Biochemist: Two sequences open this discussion, the target first and then the starting binder, a minibinder of 87 residues.
Target, ABM domain-containing protein: MTYVSISALAFPRGIEAEIEKRFAERKKAVDAAPGFESFELLRPVEGEDRYLVVTRWDSQANYEKWDATRNPDAHTEDSKRGMSVEVSGFELVQHDE
Starting binder: SPILDIDVKALTDAQAKRLGRIQKRLFRQVQRQLRRIDRPEARAAAAGPLTPAAKRRFDRQLAPYERVLNRLALQIFDVMLALGILN

In silico complex, binder last:
Amino acid sequence: MTYVSISALAFPRGIEAEIEKRFAERKKAVDAAPGFESFELLRPVEGEDRYLVVTRWDSQANYEKWDATRNPDAHTEDSKRGMSVEVSGFELVQHDE
Amino acid sequence: SPILDIDVKALTDAQAKRLGRIQKRLFRQVQRQLRRIDRPEARAAAAGPLTPAAKRRFDRQLAPYERVLNRLALQIFDVMLALGILN
Repeated sequence: MTYVSISALAFPRGIEAEIEKRFAERKKAVDAAPGFESFELLRPVEGEDRYLVVTRWDSQANYEKWDATRNPDAHTEDSKRGMSVEVSGFELVQHDE
Repeated sequence: SPILDIDVKALTDAQAKRLGRIQKRLFRQVQRQLRRIDRPEARAAAAGPLTPAAKRRFDRQLAPYERVLNRLALQIFDVMLALGILN
């Protein structure tokens, strides 16, 4: 079952362009991971104030293998004013085209 | 940025630990800057709505601290990219 990981990024206002540039220039190491399907970056417009990094995987198991190969200190500090990352996981139960 | 040139899959344990120490130090500096912003903001909120002139003065007083905060946030972001947190 397709697994969706969403990372919600909070950072100080006024650096949006610099953040988006850094994402555009990233190495894309995740693209080579087994089971990786897509990467999307969402800019907040309404209802959510954080950027969302959305990745899709052919299974939760393949996401977890990729997540485990990253540096063990890859997780960030707790949410604080200024800068934070929160990660949530989902199963894709319906997709209509 | 030299941090963005680091290949996450090529990091040694020593390099990863050094980046973690840099990140922890940067987070401490962010907290210091936030305290310098939070007190004036709390006072302004307690005083109620500001006139446009008073708001411009307040914004100028905070601008140096906000610039430092923004620079620190970008440095933390670069460390997070190097550690593979955001990709």
What does the binding site look like?

Structural biologist: It is a largely greasy surface with a basic rim. On the target, F11, P12, I15, I19, F23 and M83 offer nonpolar surface, while R22, R70 and R81 bring positive charge. The binder covers it with two helices and its C-terminal loop. In helix 2, L74 and F77 lie against target I15, I19, R22 and F23; in helix 1, D38 and E41 form salt bridges with target R81. Every structure and every outcome we discuss is computed, not measured, so experiments could disagree.

Biochemist: Start with A73K. A73 sits in helix 2, against target P12. What does lysine do there?

Structural biologist: A73K underperforms the starting design by a wide margin in silico, so the start remains the incumbent. The model finds no dependable position for K73. A likely reason is that a long, charged chain suits the small space beside nonpolar P12 poorly.

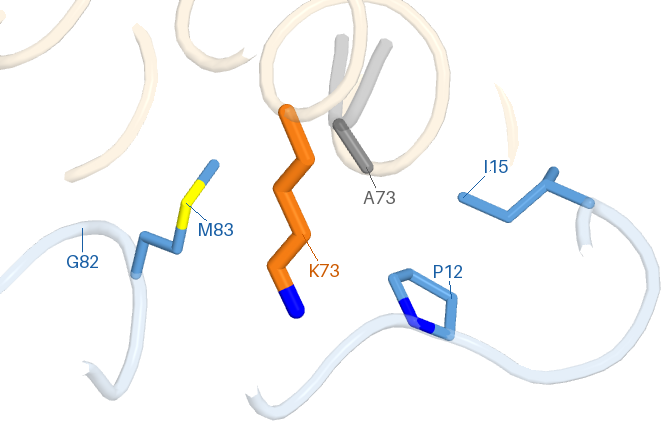
A73K, with the old side chain in gray, the new one in orange and target residues P12, I15, G82 and M83 in blue. The close-ups each come from a single predicted structure, whose polar contacts are dashed; the text goes by what most predictions agree on, which may be fewer bonds.

Biochemist: The next variant pairs F77L with I85D. F77, in helix 2, touches target I19, R22, F23 and M83. I85, in the C-terminal loop, packs against A74 and T76, and its backbone hydrogen-bonds to R70. How does the pair fare?

Structural biologist: It is predicted to boost binding, and it becomes the incumbent. L77 keeps I19, R22 and F23, gives up M83 and gains F11. D85 keeps the backbone bond and adds a salt bridge with R70, a sensible match of opposite charges. Nearby, binder L81 now reaches R22, F23 and R26. The two replacements came together, so neither can claim the gain.

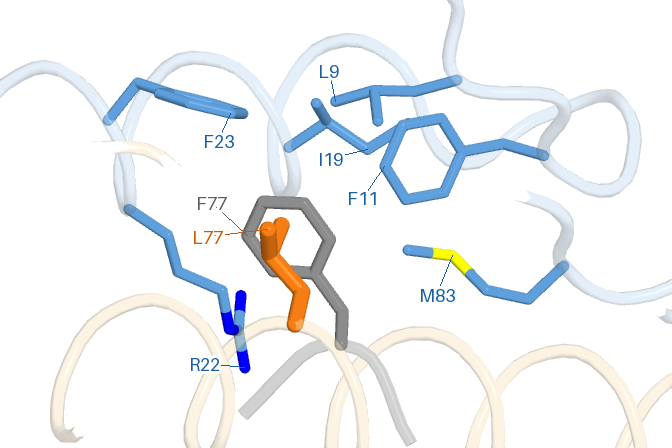
F77L, shown with target residues L9, F11, I19, R22, F23 and M83.

Biochemist: Now Q23Y alone. Q23 is in helix 1 and only grazes target A74. What does tyrosine change?

Structural biologist: Q23Y outperforms the incumbent by a wide margin in silico and replaces it. Yet Y23 has no steady contact with the target. The whole pose shifts: binder F27 gains P12, K24 hydrogen-bonds to the backbone of D73, and the D85 side chain does the same with N71. Meanwhile L69 loses P12 and M80 loses V85. The gain belongs to this replacement, but the contacts don't show how it arises.

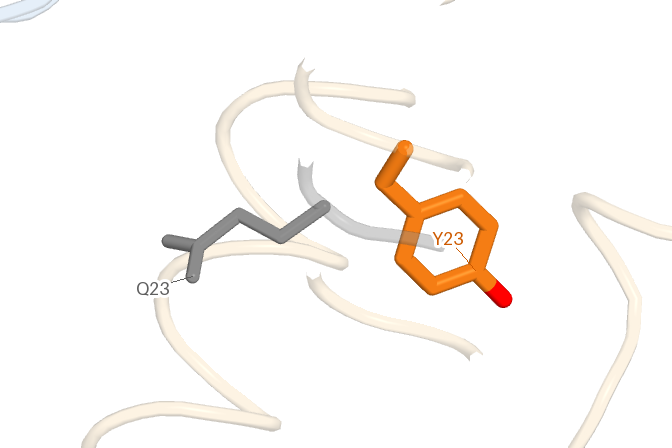
Q23Y, with the old binder laid onto the new pose; no target residue is close enough to be drawn.

Biochemist: F27Q and M80K come next, together. F27, in helix 1, packs against target P12, G82 and M83; M80, in helix 2, lightly touches M83 and V85. What follows?

Structural biologist: The variant is predicted to diminish binding, and the incumbent stays. Q27 makes only glancing contacts, with E77, D78, S79 and M83. K80 does rest on M83 and hydrogen-bonds to the backbone of A74. Trading an aromatic ring for a polar chain probably costs nonpolar contact, though this pair can't separate the two effects.

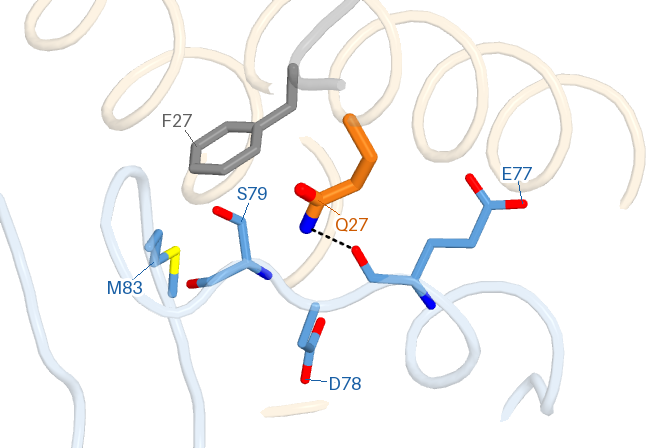
F27Q, with the old binder laid onto the new pose and target residues E77, D78, S79 and M83 drawn.

Biochemist: What about K17W with L77M? K17, in helix 1, lies against target N71, and L77 touches F11, I19, R22 and F23.

Structural biologist: Modelled binding falls sharply, so the incumbent is kept. M77 holds all four of L77's contacts, while W17 moves to H75 and D78. The pose shifts, F27 loses M83, and the side-chain hydrogen bonds from K24 and D85 disappear. The large tryptophan may be what disturbs the fit, but the pairing leaves that open.

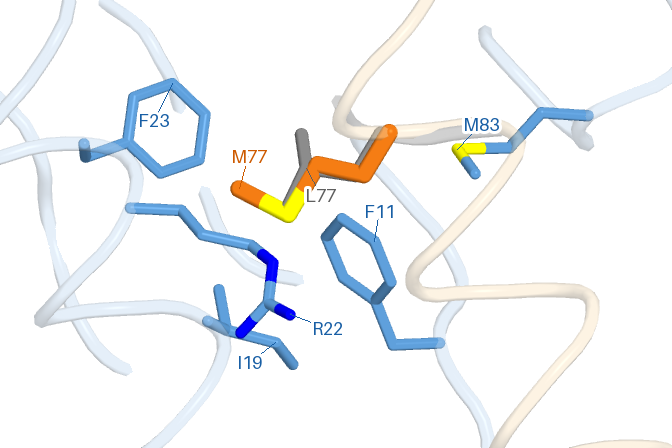
L77M, shown with target residues F11, I19, R22, F23 and M83.

Biochemist: Then N70D with D85N. N70, in helix 2, packs on target I15. D85 contacts A74, bonds to R70 through its backbone and to the backbone of N71 through its side chain.

Structural biologist: This one underperforms badly in silico, and the incumbent holds its place. D70 still packs on I15, but N85 keeps only packing against R70. Losing a negative charge beside that arginine is a plausible cost. So is placing one against nonpolar I15, and the pair doesn't tell them apart.

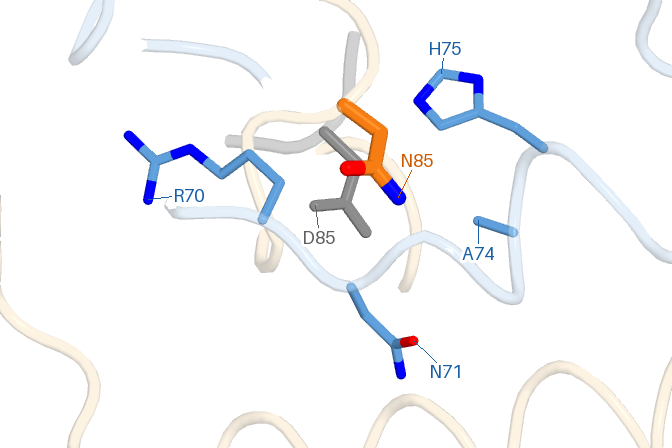
D85N, shown with target residues R70, N71, A74 and H75.

Biochemist: Consider Q31E and L74I. Q31, in helix 1, hydrogen-bonds to the target's S79 side chain and R81 backbone. L74, in helix 2, packs on I15, E18 and R22.

Structural biologist: The predictions put this variant level with the incumbent, which therefore stays. E31 keeps S79 and swaps the R81 backbone for that of G82. I74 keeps I15 and E18 but loses R22. Isoleucine is as nonpolar as leucine, which may be why so little changes.

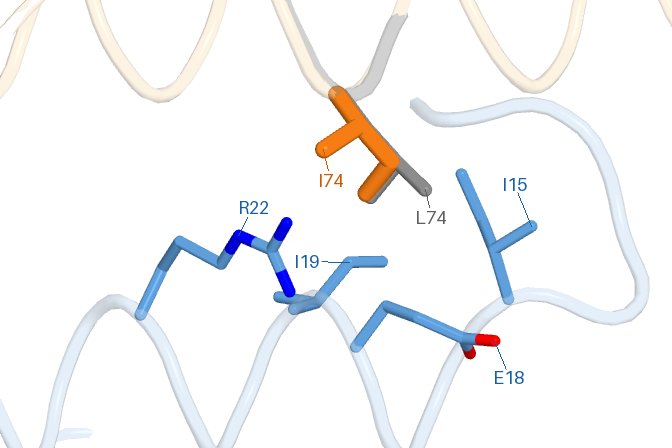
L74I, shown with target residues I15, E18, I19 and R22.

Biochemist: L69I is a single replacement. L69, in helix 2, just brushes target P12. Does the branched isomer matter?

Structural biologist: Yes, in the model: L69I is predicted to diminish binding greatly, and the incumbent stands. I69 brushes P12 just as before. Elsewhere F27 loses P12 and D85 loses its bond to N71, while K24 and E41 gain salt bridges with D73 and R81. Size and polarity are almost unchanged, so the side chain's shape is the remaining suspect, and the contacts don't settle it.

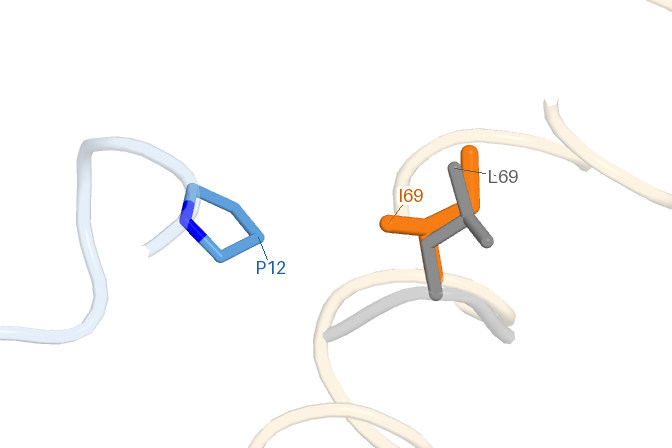
L69I, shown with target residue P12.

Biochemist: Next, R21Y with N70G. R21, in helix 1, has a salt bridge with target D73; N70 packs on I15.

Structural biologist: No real difference is predicted, so the incumbent is retained. Y21 has no steady target contact, and G70 only skims P12 and I15. The lost salt bridge seems to cost little overall, perhaps because it sits at the edge of the interface.

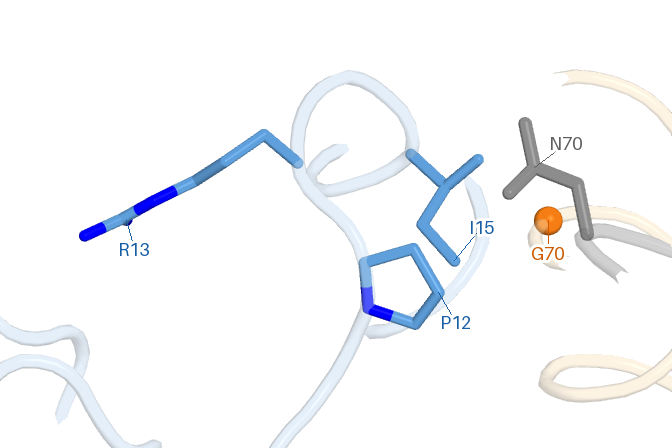
N70G, shown with target residues P12, R13 and I15.

Biochemist: And Q31F with L77E? Q31 still bonds to S79 and the R81 backbone, and L77 still sits among F11, I19, R22 and F23.

Structural biologist: This variant falls far behind the incumbent in silico and is dropped. Neither new side chain gets a dependable position. Glutamate could in principle attract R22, but a charge among F11, I19 and F23 is probably a poor trade. F31 may contribute too.

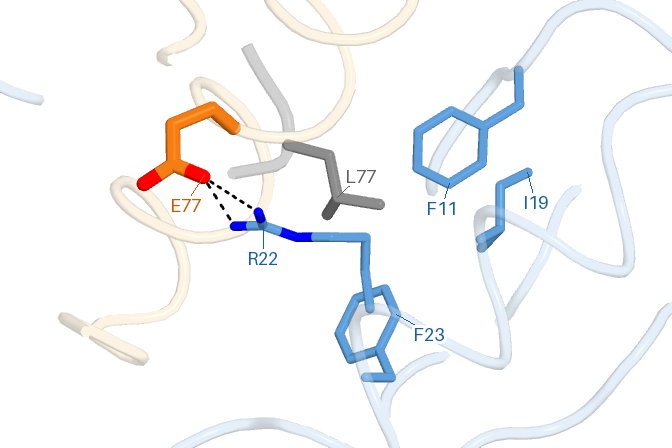
L77E, shown with target residues F11, I19, R22 and F23.

Biochemist: R21A comes with N70Y. The old residues again give a salt bridge with D73 and packing on I15.

Structural biologist: It matches the incumbent in the predictions, without displacing it. A21 touches nothing steadily, while Y70 covers both P12 and I15. N87, at the binder's C-terminus, gains a hydrogen bond to target W66, but K24 and D85 lose theirs to the backbones of D73 and N71. These gains and losses may offset one another.

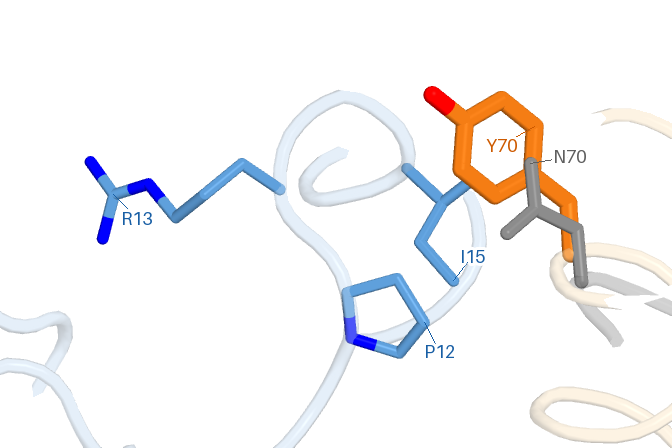
N70Y, shown with target residues P12, R13 and I15.

Biochemist: Here is M80K by itself, with M80 lightly touching target M83 and V85.

Structural biologist: M80K is predicted to diminish binding severely, leaving the incumbent in place. K80 has no steady contact, the pose shifts, and F27 loses P12. A positive charge probably suits nonpolar M83 and V85 less well than methionine does.

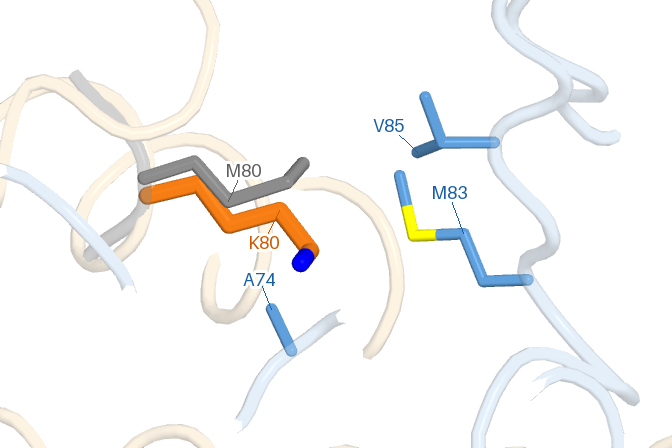
M80K, shown with target residues A74, M83 and V85.

Biochemist: K17Y and A82Y go together. K17 packs on target N71; A82, in helix 2, hydrogen-bonds to K27 through its backbone.

Structural biologist: The computed result is a tie, and the incumbent carries on. Y17 packs on N71 and D73 and hydrogen-bonds to D73. Y82 keeps the backbone bond to K27, which doesn't depend on the side chain. The added contacts bring no predicted benefit.

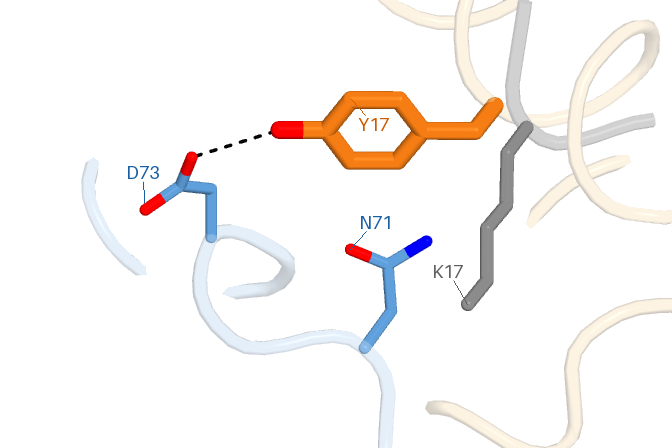
K17Y, shown with target residues N71 and D73.

Biochemist: N70A isolates position 70, where asparagine packs on I15.

Structural biologist: Alone, it underperforms by a wide margin in silico, and the incumbent remains. A70 still packs on I15, but the pose shifts, F27 loses M83, and K24 and D85 lose their side-chain hydrogen bonds. Lost side-chain size can't be the simple answer, since glycine held level alongside R21Y. The contacts leave this unexplained.

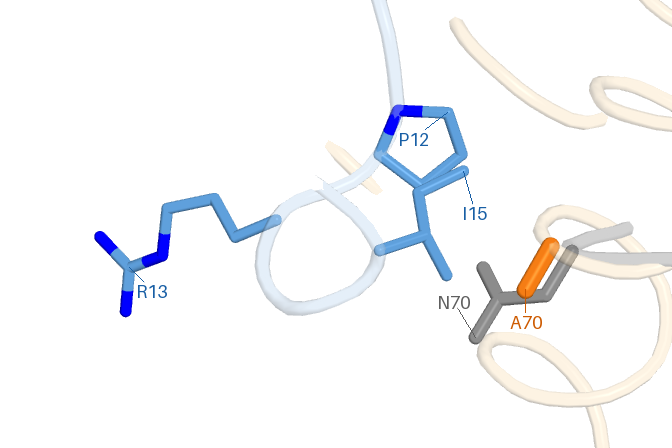
N70A, shown with target residues P12, R13 and I15.

Biochemist: R21Y returns, now with L74F. R21 pairs with D73, and L74 packs on I15, E18 and R22.

Structural biologist: Predicted binding is about the same, so the incumbent is unchanged. F74 keeps all three contacts and Y21 packs on D78. The site appears to accept a larger nonpolar side chain at 74.

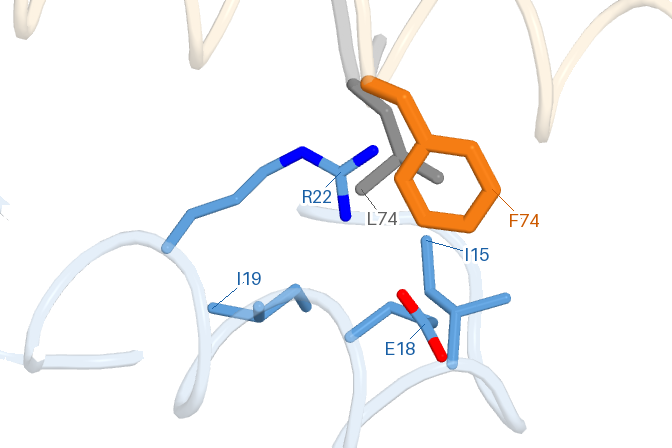
L74F, shown with target residues I15, E18, I19 and R22.

Biochemist: Now Q31N with R35A, both in helix 1. Q31 bonds to S79 and the R81 backbone, while R35 has no steady target contact.

Structural biologist: The pair outperforms the incumbent in silico and takes its place. Oddly, N31 only grazes R81, and A35 touches nothing steadily. N87 gains a hydrogen bond to W66, but that bond also appeared in variants that merely tied. The contacts don't account for the gain, and the two replacements can't be separated.

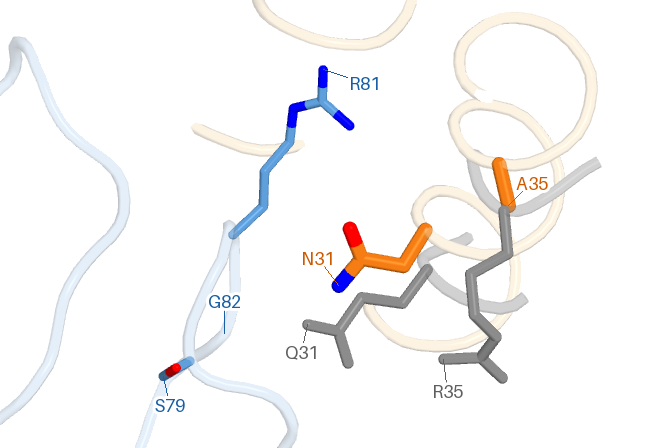
Q31N and R35A, shown with target residues S79, R81 and G82.

Biochemist: So which design is the overall best?

Structural biologist: That last one, which carries Q23Y, Q31N, R35A, F77L and I85D. It is predicted to bind far better than the start.
Best design: SPILDIDVKALTDAQAKRLGRIYKRLFRQVNRQLARIDRPEARAAAAGPLTPAAKRRFDRQLAPYERVLNRLALQILDVMLALGDLN

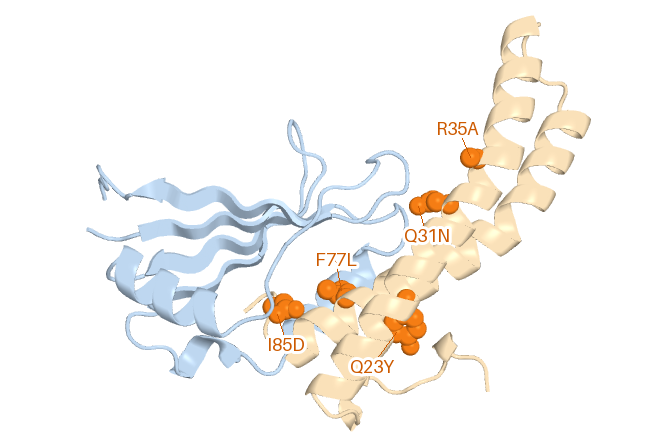
The whole final complex, with the target in pale blue, the binder in pale orange and the side chains that differ from the start as orange spheres.

Biochemist: What, then, does this target want from a binder?

Structural biologist: The predictions favor a nonpolar core on helix 2. Position 74 accepts leucine, isoleucine or phenylalanine against I15 and E18. Leucine at 77 and 81 suits the surface around I19 and F23, and L86 adds contact with L9 and F23. Near P12, keep leucine at 69 and a small residue at 73. Near M83, keep F27, I76 and M80 nonpolar, though the case for F27 rests on a paired variant.

Around that core, acids suit the basic rim: D38 and E66 face R81, D78 faces R22, and D85 sits by R70, though position 85 was only tested in pairs. Y23 earns its place by prediction alone, without a contact to explain it.

Avoid lysine at 73 or 80, and be wary of a charge at 77. Helix 1 positions 17 and 21 look more forgiving, although K17W was in a variant that failed. Position 70 remains a puzzle: alanine alone does badly, while glycine and tyrosine hold level in pairs.